# Questions on a minibinder for a tail tube protein

The target, a tail tube protein from Pseudomonadota: MTSRTSAGTTLAISAGRPATFDAAGFGALTKTLIGEITNVDGDLGRVYNLVTHNPLATRATVKKKGSYNSGSLNLTLAIDEDDAGQIIAEAALKSDADYTFELTLQDGAKRYFMALVMSFPTTVGTVDDITTGTINLEITANDDGDDFVKVAAP

The starting binder, 63 residues long: NSSPFSNYNVRFSEAFYNFLLETLERLERLGKRSRKRRQAREAVEQLRRDLEEIRAEMLRAQQ

Predicted complex (target, then binder):
Amino acid sequence: MTSRTSAGTTLAISAGRPATFDAAGFGALTKTLIGEITNVDGDLGRVYNLVTHNPLATRATVKKKGSYNSGSLNLTLAIDEDDAGQIIAEAALKSDADYTFELTLQDGAKRYFMALVMSFPTTVGTVDDITTGTINLEITANDDGDDFVKVAAP
Amino acid sequence: NSSPFSNYNVRFSEAFYNFLLETLERLERLGKRSRKRRQAREAVEQLRRDLEEIRAEMLRAQQ
Repeated sequence: MTSRTSAGTTLAISAGRPATFDAAGFGALTKTLIGEITNVDGDLGRVYNLVTHNPLATRATVKKKGSYNSGSLNLTLAIDEDDAGQIIAEAALKSDADYTFELTLQDGAKRYFMALVMSFPTTVGTVDDITTGTINLEITANDDGDDFVKVAAP
Repeated sequence: NSSPFSNYNVRFSEAFYNFLLETLERLERLGKRSRKRRQAREAVEQLRRDLEEIRAEMLRAQQ
């Protein structure tokens, strides 16, 4: 039995939409892997803005949750014009529609979410650098405030 | 007009649909000649299904 390698996190993309916002709906949707990813970073998770208020009648600050952001991811990859996932991400960039994503972590855990592709610039480096791309994703929420679905590692 | 994703940030337009058709054509060409042609063929099948659903949603939104 080989030990589990540090083979990286993967990300798959689809222009389609899950029939239901749960593991079954997302899992049934066929997705295309975005190849050549070298790094995935960012925050998956709801972050609320803190709203504060100091009433004259009390000494305590009243604290409440305001609006929230469901997170964002940045993907770094080597540009491959023949990669189907990168090609679909280019289409997503030029669309106002969010796309469906499947993030698979090293241990096999999954995160399903919808996100907007906000940018896909190409970084031209020095003579010793390869051509890289950076994809920015902004995670969206449905009308019920659901933003992503977690599936535990097998 | 009762989509499970109604009211969230999604917009379907003819331009969007036509751009996905261009994407499909590019993937079809890759399916014939690319080092990654197997992946491209799988993506073609996926995108065709996605396009059918997108077109159906566009037609419902015109009701």

The site comprises a target helix bearing Ala84, Ile87, Ile88, Ala91 and Lys94, an acidic loop from Asp80 to Asp83, and neighbouring strands and loops around Ala15, Thr32 and Ala97. The binder meets it with an N-terminal loop and two helices. Every structure and every verdict on binding here comes from computation, not measurement.

Each step mutates the baseline, meaning the best binder so far, and its mutations are kept only if the prediction improves.

## The binder's loop and two helices

Q: Is weaker binding predicted with glutamine in place of Pro4, leucine in place of Gln39, glutamate in place of Leu47 and lysine in place of Ile54?

A: Yes, much weaker binding is predicted. The original residues only graze the target, Leu47 and Ile54 at its Ala15, where new charges may be poorly accommodated. The variant cannot be placed reliably, so its contacts are unknown.

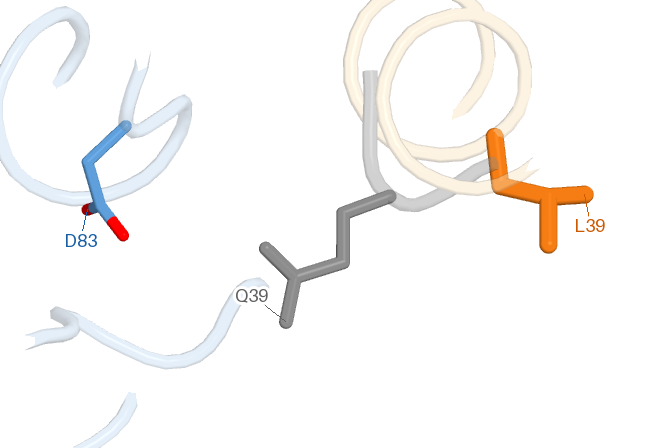
Leucine (orange) in place of Gln39 (gray), overlaid on the baseline pose near target Asp83 (blue). In every panel, a dashed line is a polar contact in that particular model; the description keeps to bonds found in a majority of the models.

Q: Take alanine in place of Ser6, methionine in place of Val10, glutamine in place of Ala40 and asparagine in place of Gln46: improvement or regression?

A: A large predicted regression. Binder Gln46 hydrogen-bonds to target Ser14, Thr32 and the Ile13 backbone. Asparagine, one carbon shorter, may not reach them, though the other mutations could also be responsible.

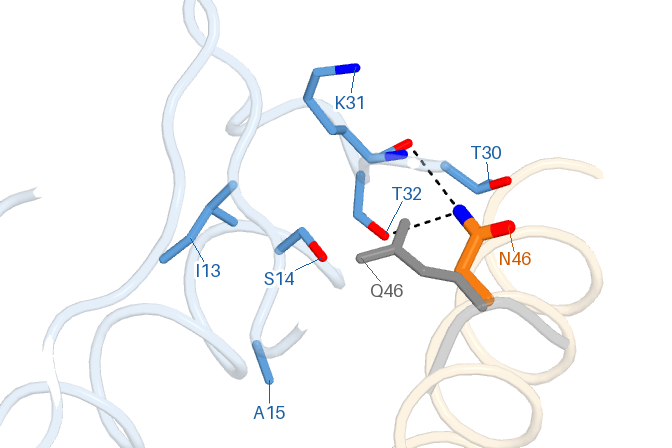
Asparagine in place of Gln46, near target Ile13, Ser14 and Thr32.

Q: Does predicted binding rise with tyrosine in place of Phe19 and glutamine in place of Leu51?

A: No, it falls steeply in the model. Binder Phe19 rests against target Ala91 and Lys94, while Leu51 has no lasting contact. Both mutations add polarity, but their effects cannot be separated.

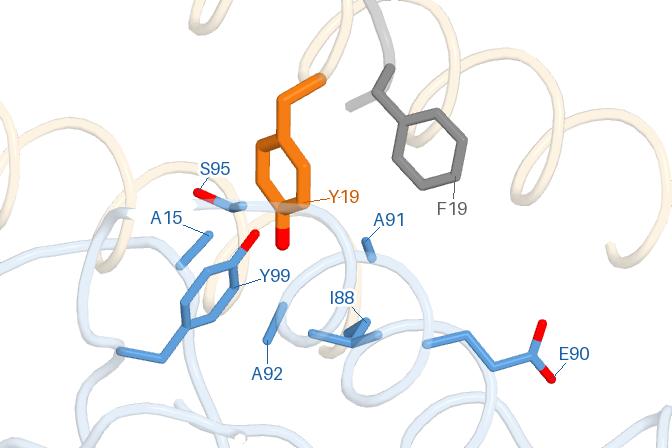
Tyrosine in place of Phe19, overlaid on the baseline pose near target Glu90 and Ala91.

Q: What do proline in place of Arg11 and glutamine in place of Arg37 mean for target engagement?

A: Far weaker engagement is predicted. Binder Arg11 only brushes target Asp96 and Ala97, and Arg37 has no stable partner, so contacts explain little. Losing two positive charges might lessen attraction to this acidic site.

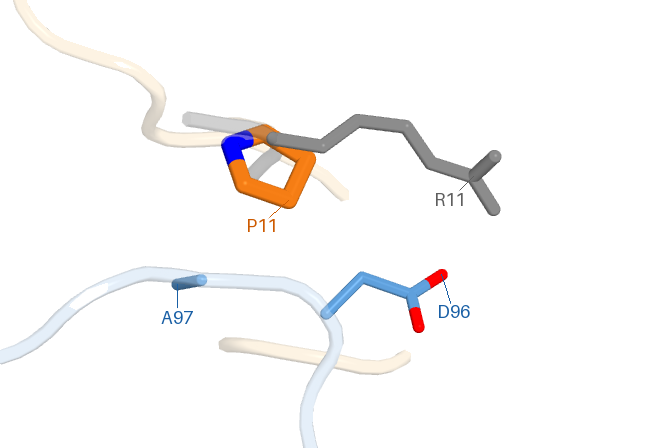
Proline in place of Arg11, near target Asp96 and Ala97.

## The target's helix and acidic loop

Q: Is affinity expected to improve with alanine in place of Val10, tyrosine in place of Phe19, phenylalanine in place of Leu27 and aspartate in place of Ser34?

A: No, predicted affinity drops sharply. Binder Leu27 nestles against target Ala84, Ile87 and Ile88, where a rigid ring may not fit. The new aspartate could also be repelled by target Asp82.

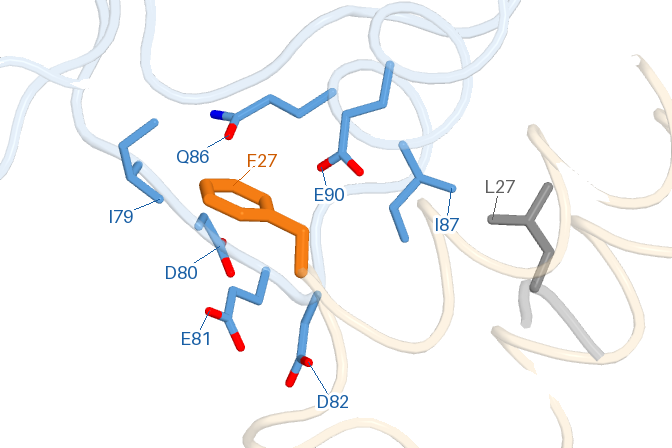
Phenylalanine in place of Leu27, overlaid on the baseline pose near target Asp82 and Ile87.

Q: Is poorer binding expected with tyrosine in place of Phe19, methionine in place of Leu20, arginine in place of Lys36 and phenylalanine in place of Leu47?

A: Yes, far poorer binding is expected. Binder Lys36 forms salt bridges with target Glu36, Asp80 and Asp83. Arginine keeps the charge, so shape may be the difficulty, either there or where the two leucines meet target Ala15.

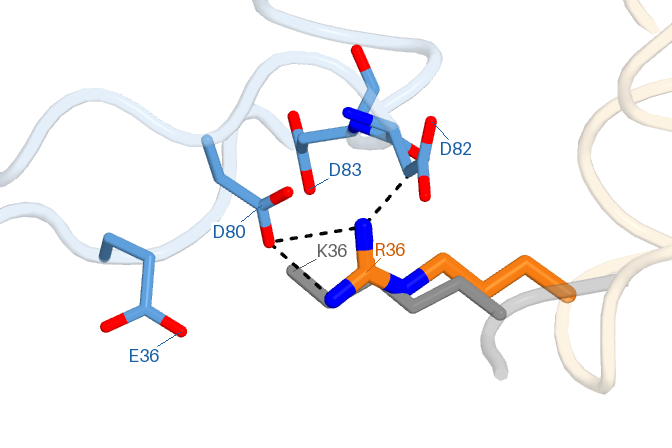
Arginine in place of Lys36, near target Glu36, Asp80 and Asp83.

Q: Is tyrosine in place of Phe19, with isoleucine in place of Val44, an improvement or a regression?

A: A severe regression, as modelled. The mutations add just a hydroxyl beside the target helix and a carbon at a position lacking steady contact. The baseline contacts do not explain so large a loss.

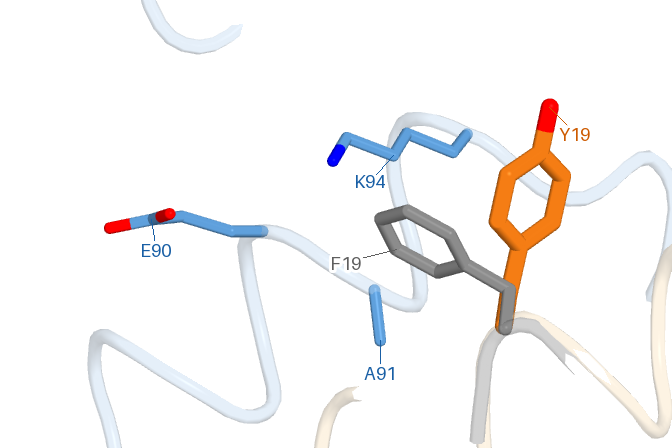
Tyrosine in place of Phe19, near target Glu90, Ala91 and Lys94.

Q: Does computed binding rise with tyrosine in place of Phe19 and alanine in place of Leu47?

A: No, it is predicted to fall a long way. Alanine removes most of a hydrophobic side chain that skims target Ala15, but without a dependable pose the cause stays open.

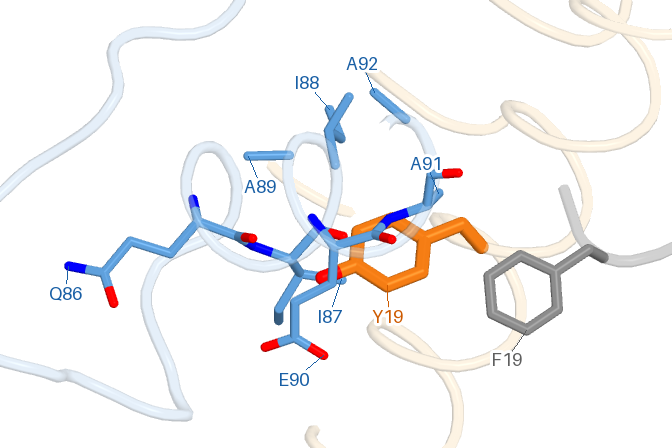
Tyrosine in place of Phe19, overlaid on the baseline pose near target Ile87, Glu90 and Ala91.

Q: How does engagement respond to glutamine in place of Leu27, glutamate in place of Lys36, glycine in place of Ala40 and tyrosine in place of Ile54?

A: Much weaker engagement is expected. Glutamate would face the target carboxylates that lysine paired with, and glutamine would bring an amide against target Ile87 and Ile88. Glycine may also loosen the binder's second helix. Any of these could contribute.

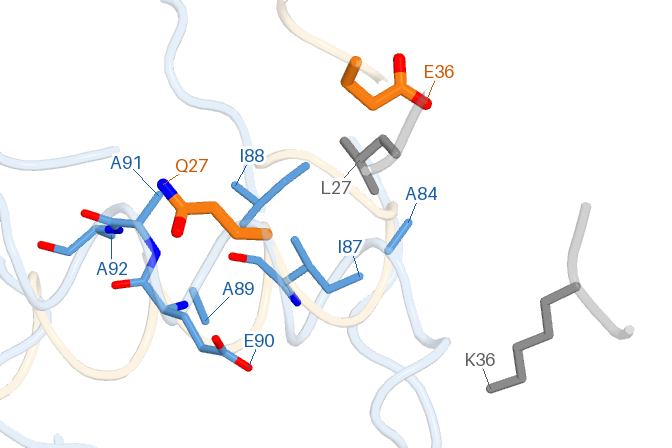
Glutamate in place of Lys36 and glutamine in place of Leu27, overlaid on the baseline pose with target Ala84, Ile87 and Ile88.

Q: Is there a predicted affinity gain from alanine in place of Val10, tyrosine in place of both Arg11 and Phe19, and glutamate in place of Arg35?

A: No, modelled affinity is greatly reduced. Shortening binder Val10 may cost its packing against target Arg17, while position 35 turns negative near target Asp80. Neither effect is isolated.

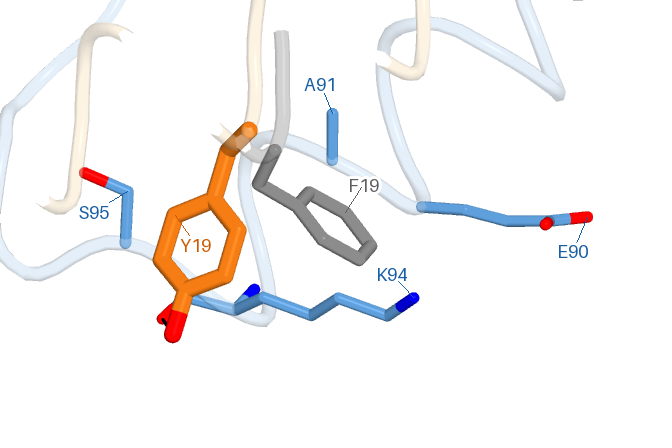
Tyrosine in place of Phe19, near target Ala91, Lys94 and Ser95.

Q: Is weaker binding expected with glutamine in place of Phe5, methionine in place of Phe19, histidine in place of Arg26 and asparagine in place of Ala43?

A: Yes, a large loss is predicted. Binder Arg26 forms a salt bridge with target Glu90 and a hydrogen bond to the Glu81 backbone, which a short, mostly neutral histidine may not sustain. The binder also loses rings that lie against target Arg17 and Pro18, and against Ala91 and Lys94.

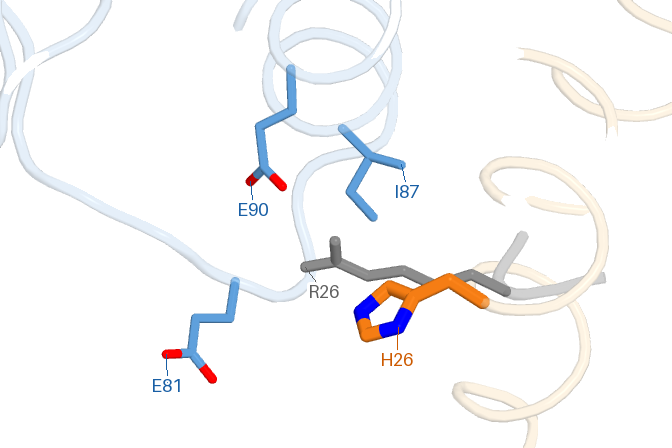
Histidine in place of Arg26, overlaid on the baseline pose near target Glu81, Ile87 and Glu90.

Q: Is proline in place of Arg11, with tyrosine in place of Phe19, an improvement or a regression?

A: A predicted improvement, and both mutations enter the baseline. Binder Tyr19 keeps the packing against target Lys94 but not Ala91, and Pro11 has no steady contact. Binder Val10 trades its packing against target Arg17 for a backbone hydrogen bond to it, perhaps because proline restricts the loop. Each mutation has appeared in poorer variants, so context seems to matter.

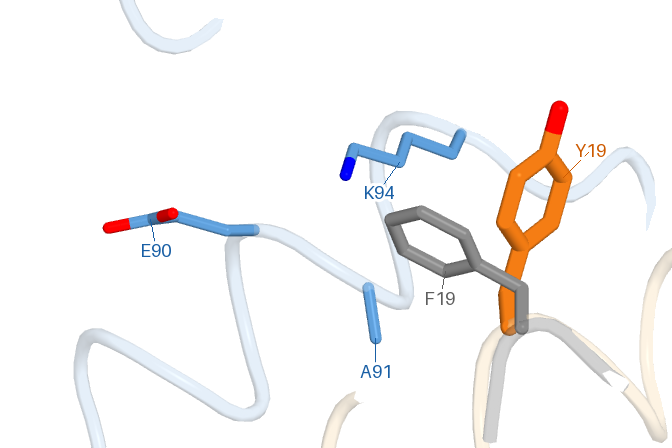
Tyrosine in place of Phe19, beside target Glu90, Ala91 and Lys94.

## The binder's second helix and the surface around target Ala15

Q: Does predicted binding rise with phenylalanine in place of Tyr19, lysine in place of Arg26, glutamine in place of Lys36 and methionine in place of Gln46?

A: No, computed binding falls sharply. Glutamine cannot form lysine's salt bridges with target Glu36, Asp80 and Asp83, and methionine lacks the amide that bonds to target Ser14, Thr30 and Thr32. These losses plausibly contribute, though all four mutations remain suspects.

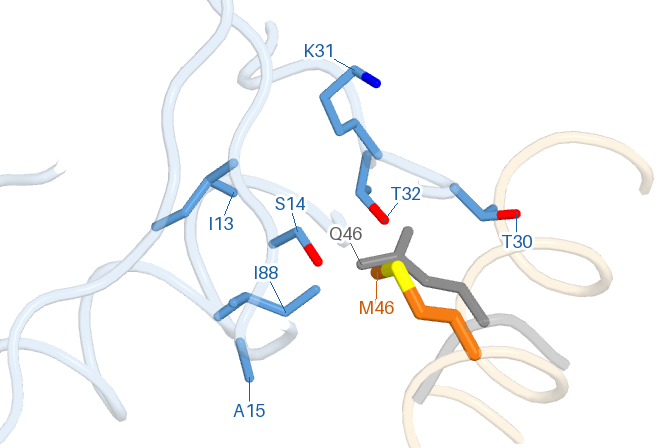
Methionine in place of Gln46, near target Ser14, Thr30 and Thr32.

Q: What follows for engagement from glutamine in place of both Arg37 and Leu51?

A: Far weaker engagement is predicted. Neither original residue holds a steady target contact, so the contacts offer no explanation. Charge or the binder's own packing might be involved.

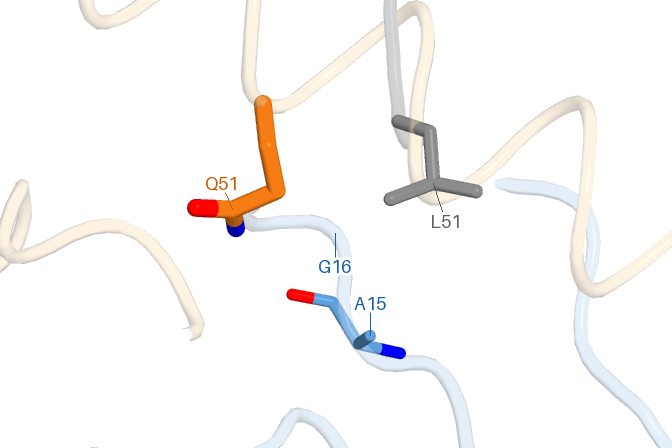
Glutamine in place of Leu51, overlaid on the baseline pose near target Ala15 and Gly16.

Q: Do alanine in place of Leu47 and glutamine in place of Leu51 raise modelled affinity?

A: No, predicted affinity is much lower. The only target contact at stake is a glancing one with its Ala15. Removing two leucines a helical turn apart may instead unsettle the binder itself.

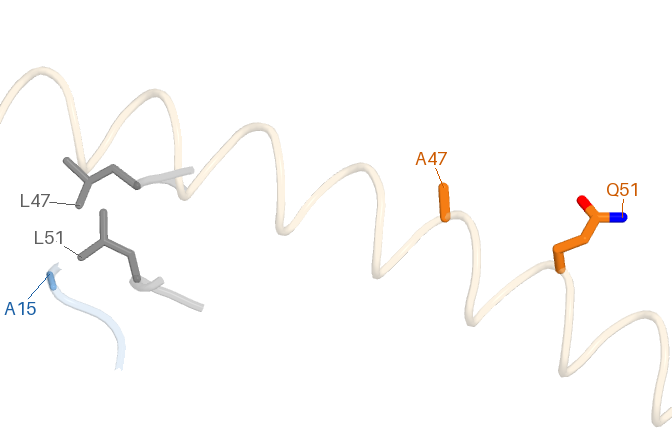
Alanine in place of Leu47 and glutamine in place of Leu51, overlaid on the baseline pose near target Ala15.

Q: Is weaker binding predicted with isoleucine in place of Val44, alanine in place of Leu47, leucine in place of Arg48 and glutamine in place of Leu51?

A: No, far better binding is predicted, and all four mutations join the baseline. Two previously unengaged binder positions now reach the target: Ile44 lies against its Ile87, and Gln51 hydrogen-bonds to its Ala15 backbone. Binder Ala47 grazes target Ala15 and Ile88, while position 48 still has no steady partner.

The pose also shifts. Binder Ser13 gains a hydrogen bond to target Ser95, and the binder's own Ala15 meets target Lys94. The binder's loop gives up packing against target Ala19 and Asn142, and a backbone hydrogen bond with target Asp143.

Only Ile44 and Leu48 separate this variant from the previous step's, so one or both account for the reversal, perhaps by making up for lost hydrophobic packing.

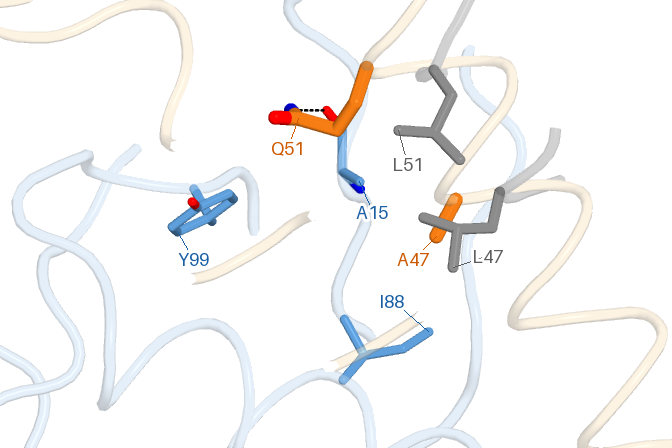
Alanine in place of Leu47 and glutamine in place of Leu51, near target Ala15, Ile88 and Tyr99.

## The contact faces of both binder helices

Q: Consider tyrosine in place of Leu20, asparagine in place of Arg26, histidine in place of Lys36 and leucine in place of Ile54: improvement or regression?

A: A large predicted regression. Binder Leu20 now sits against target Ile88 and Ala91, where tyrosine may be too bulky, and histidine would probably weaken the salt bridge to target Asp80. Binder Ile54's fit against target Gly16 and Arg17 could suffer too, whereas Arg26 by now only brushes target Glu81.

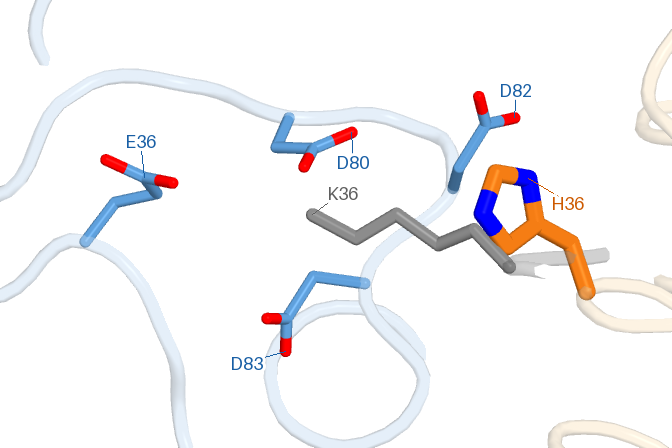
Histidine in place of Lys36, near target Asp80, Asp82 and Asp83.

Q: Does computed binding rise with leucine in place of binder Ala15, tryptophan in place of Tyr19, tyrosine in place of Arg37 and arginine in place of Gln51?

A: No, it is predicted to fall steeply. Larger residues at binder positions 15 and 19 may crowd the target helix around Lys94. Tyrosine cannot keep the salt bridge that binder Arg37 now makes with target Asp82, and arginine may forfeit the hydrogen bond to target Ala15. Their separate effects are unknown.

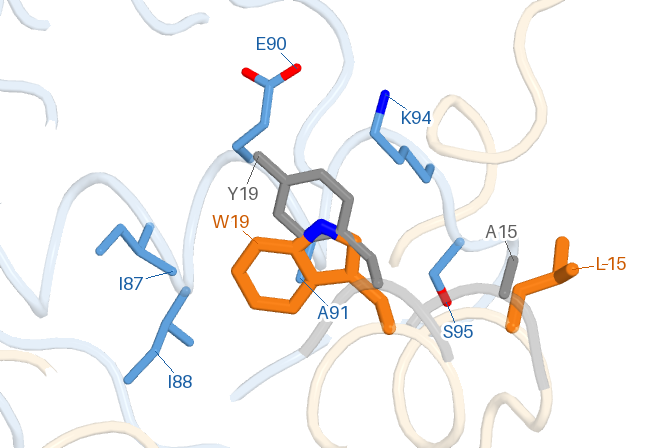
Tryptophan in place of Tyr19 and leucine in place of binder Ala15, overlaid on the baseline pose near target Glu90, Ala91 and Lys94.

## The whole interface

The best design carries Pro11, Tyr19, Ile44, Ala47, Leu48 and Gln51, and is predicted to bind far better than the start, in a confidently modelled pose.

Its sequence: NSSPFSNYNVPFSEAFYNYLLETLERLERLGKRSRKRRQAREAIEQALRDQEEIRAEMLRAQQ

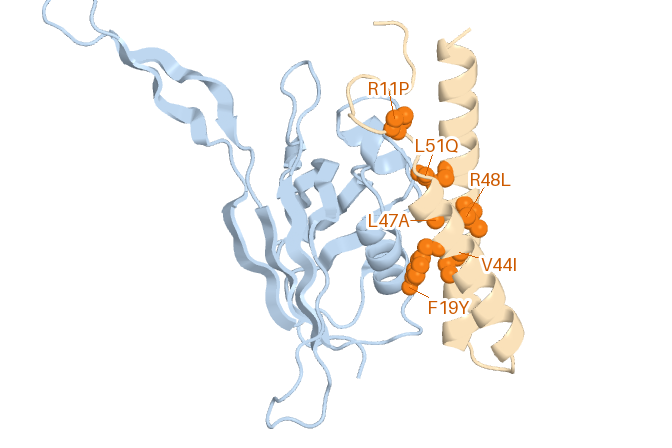
The final complex, with the target pale blue, the binder pale orange and side chains that differ from the start as orange spheres.

The predictions favor a largely hydrophobic face along the target helix: aromatic rings at binder Phe16 and Tyr19 around target Ala91, Leu20 against target Ile88, Thr23 and Ile44 against target Ile87, and a small Ala40 against target Ala84. They favor positive side chains at binder positions 36 and 37, opposite target Asp80 and Asp82. At the edges, polar Ser13 and Gln51 supply hydrogen bonds to target Ser95 and the Ala15 backbone, while binder Gln46 meets target Thr30 and binder Ile54 covers target Gly16 and Arg17.

The predictions disfavor variants that remove positive charge or add acids near the acidic loop, replace binder Gln46, or put larger residues at binder positions 15, 20 and 27. These warnings are inferences, since no step makes a mutation alone. Five of the six retained mutations also occur in much poorer variants, so what the predictions favor is a combination: Pro11 with Tyr19, and Ala47 and Gln51 in the company of Ile44 and Leu48.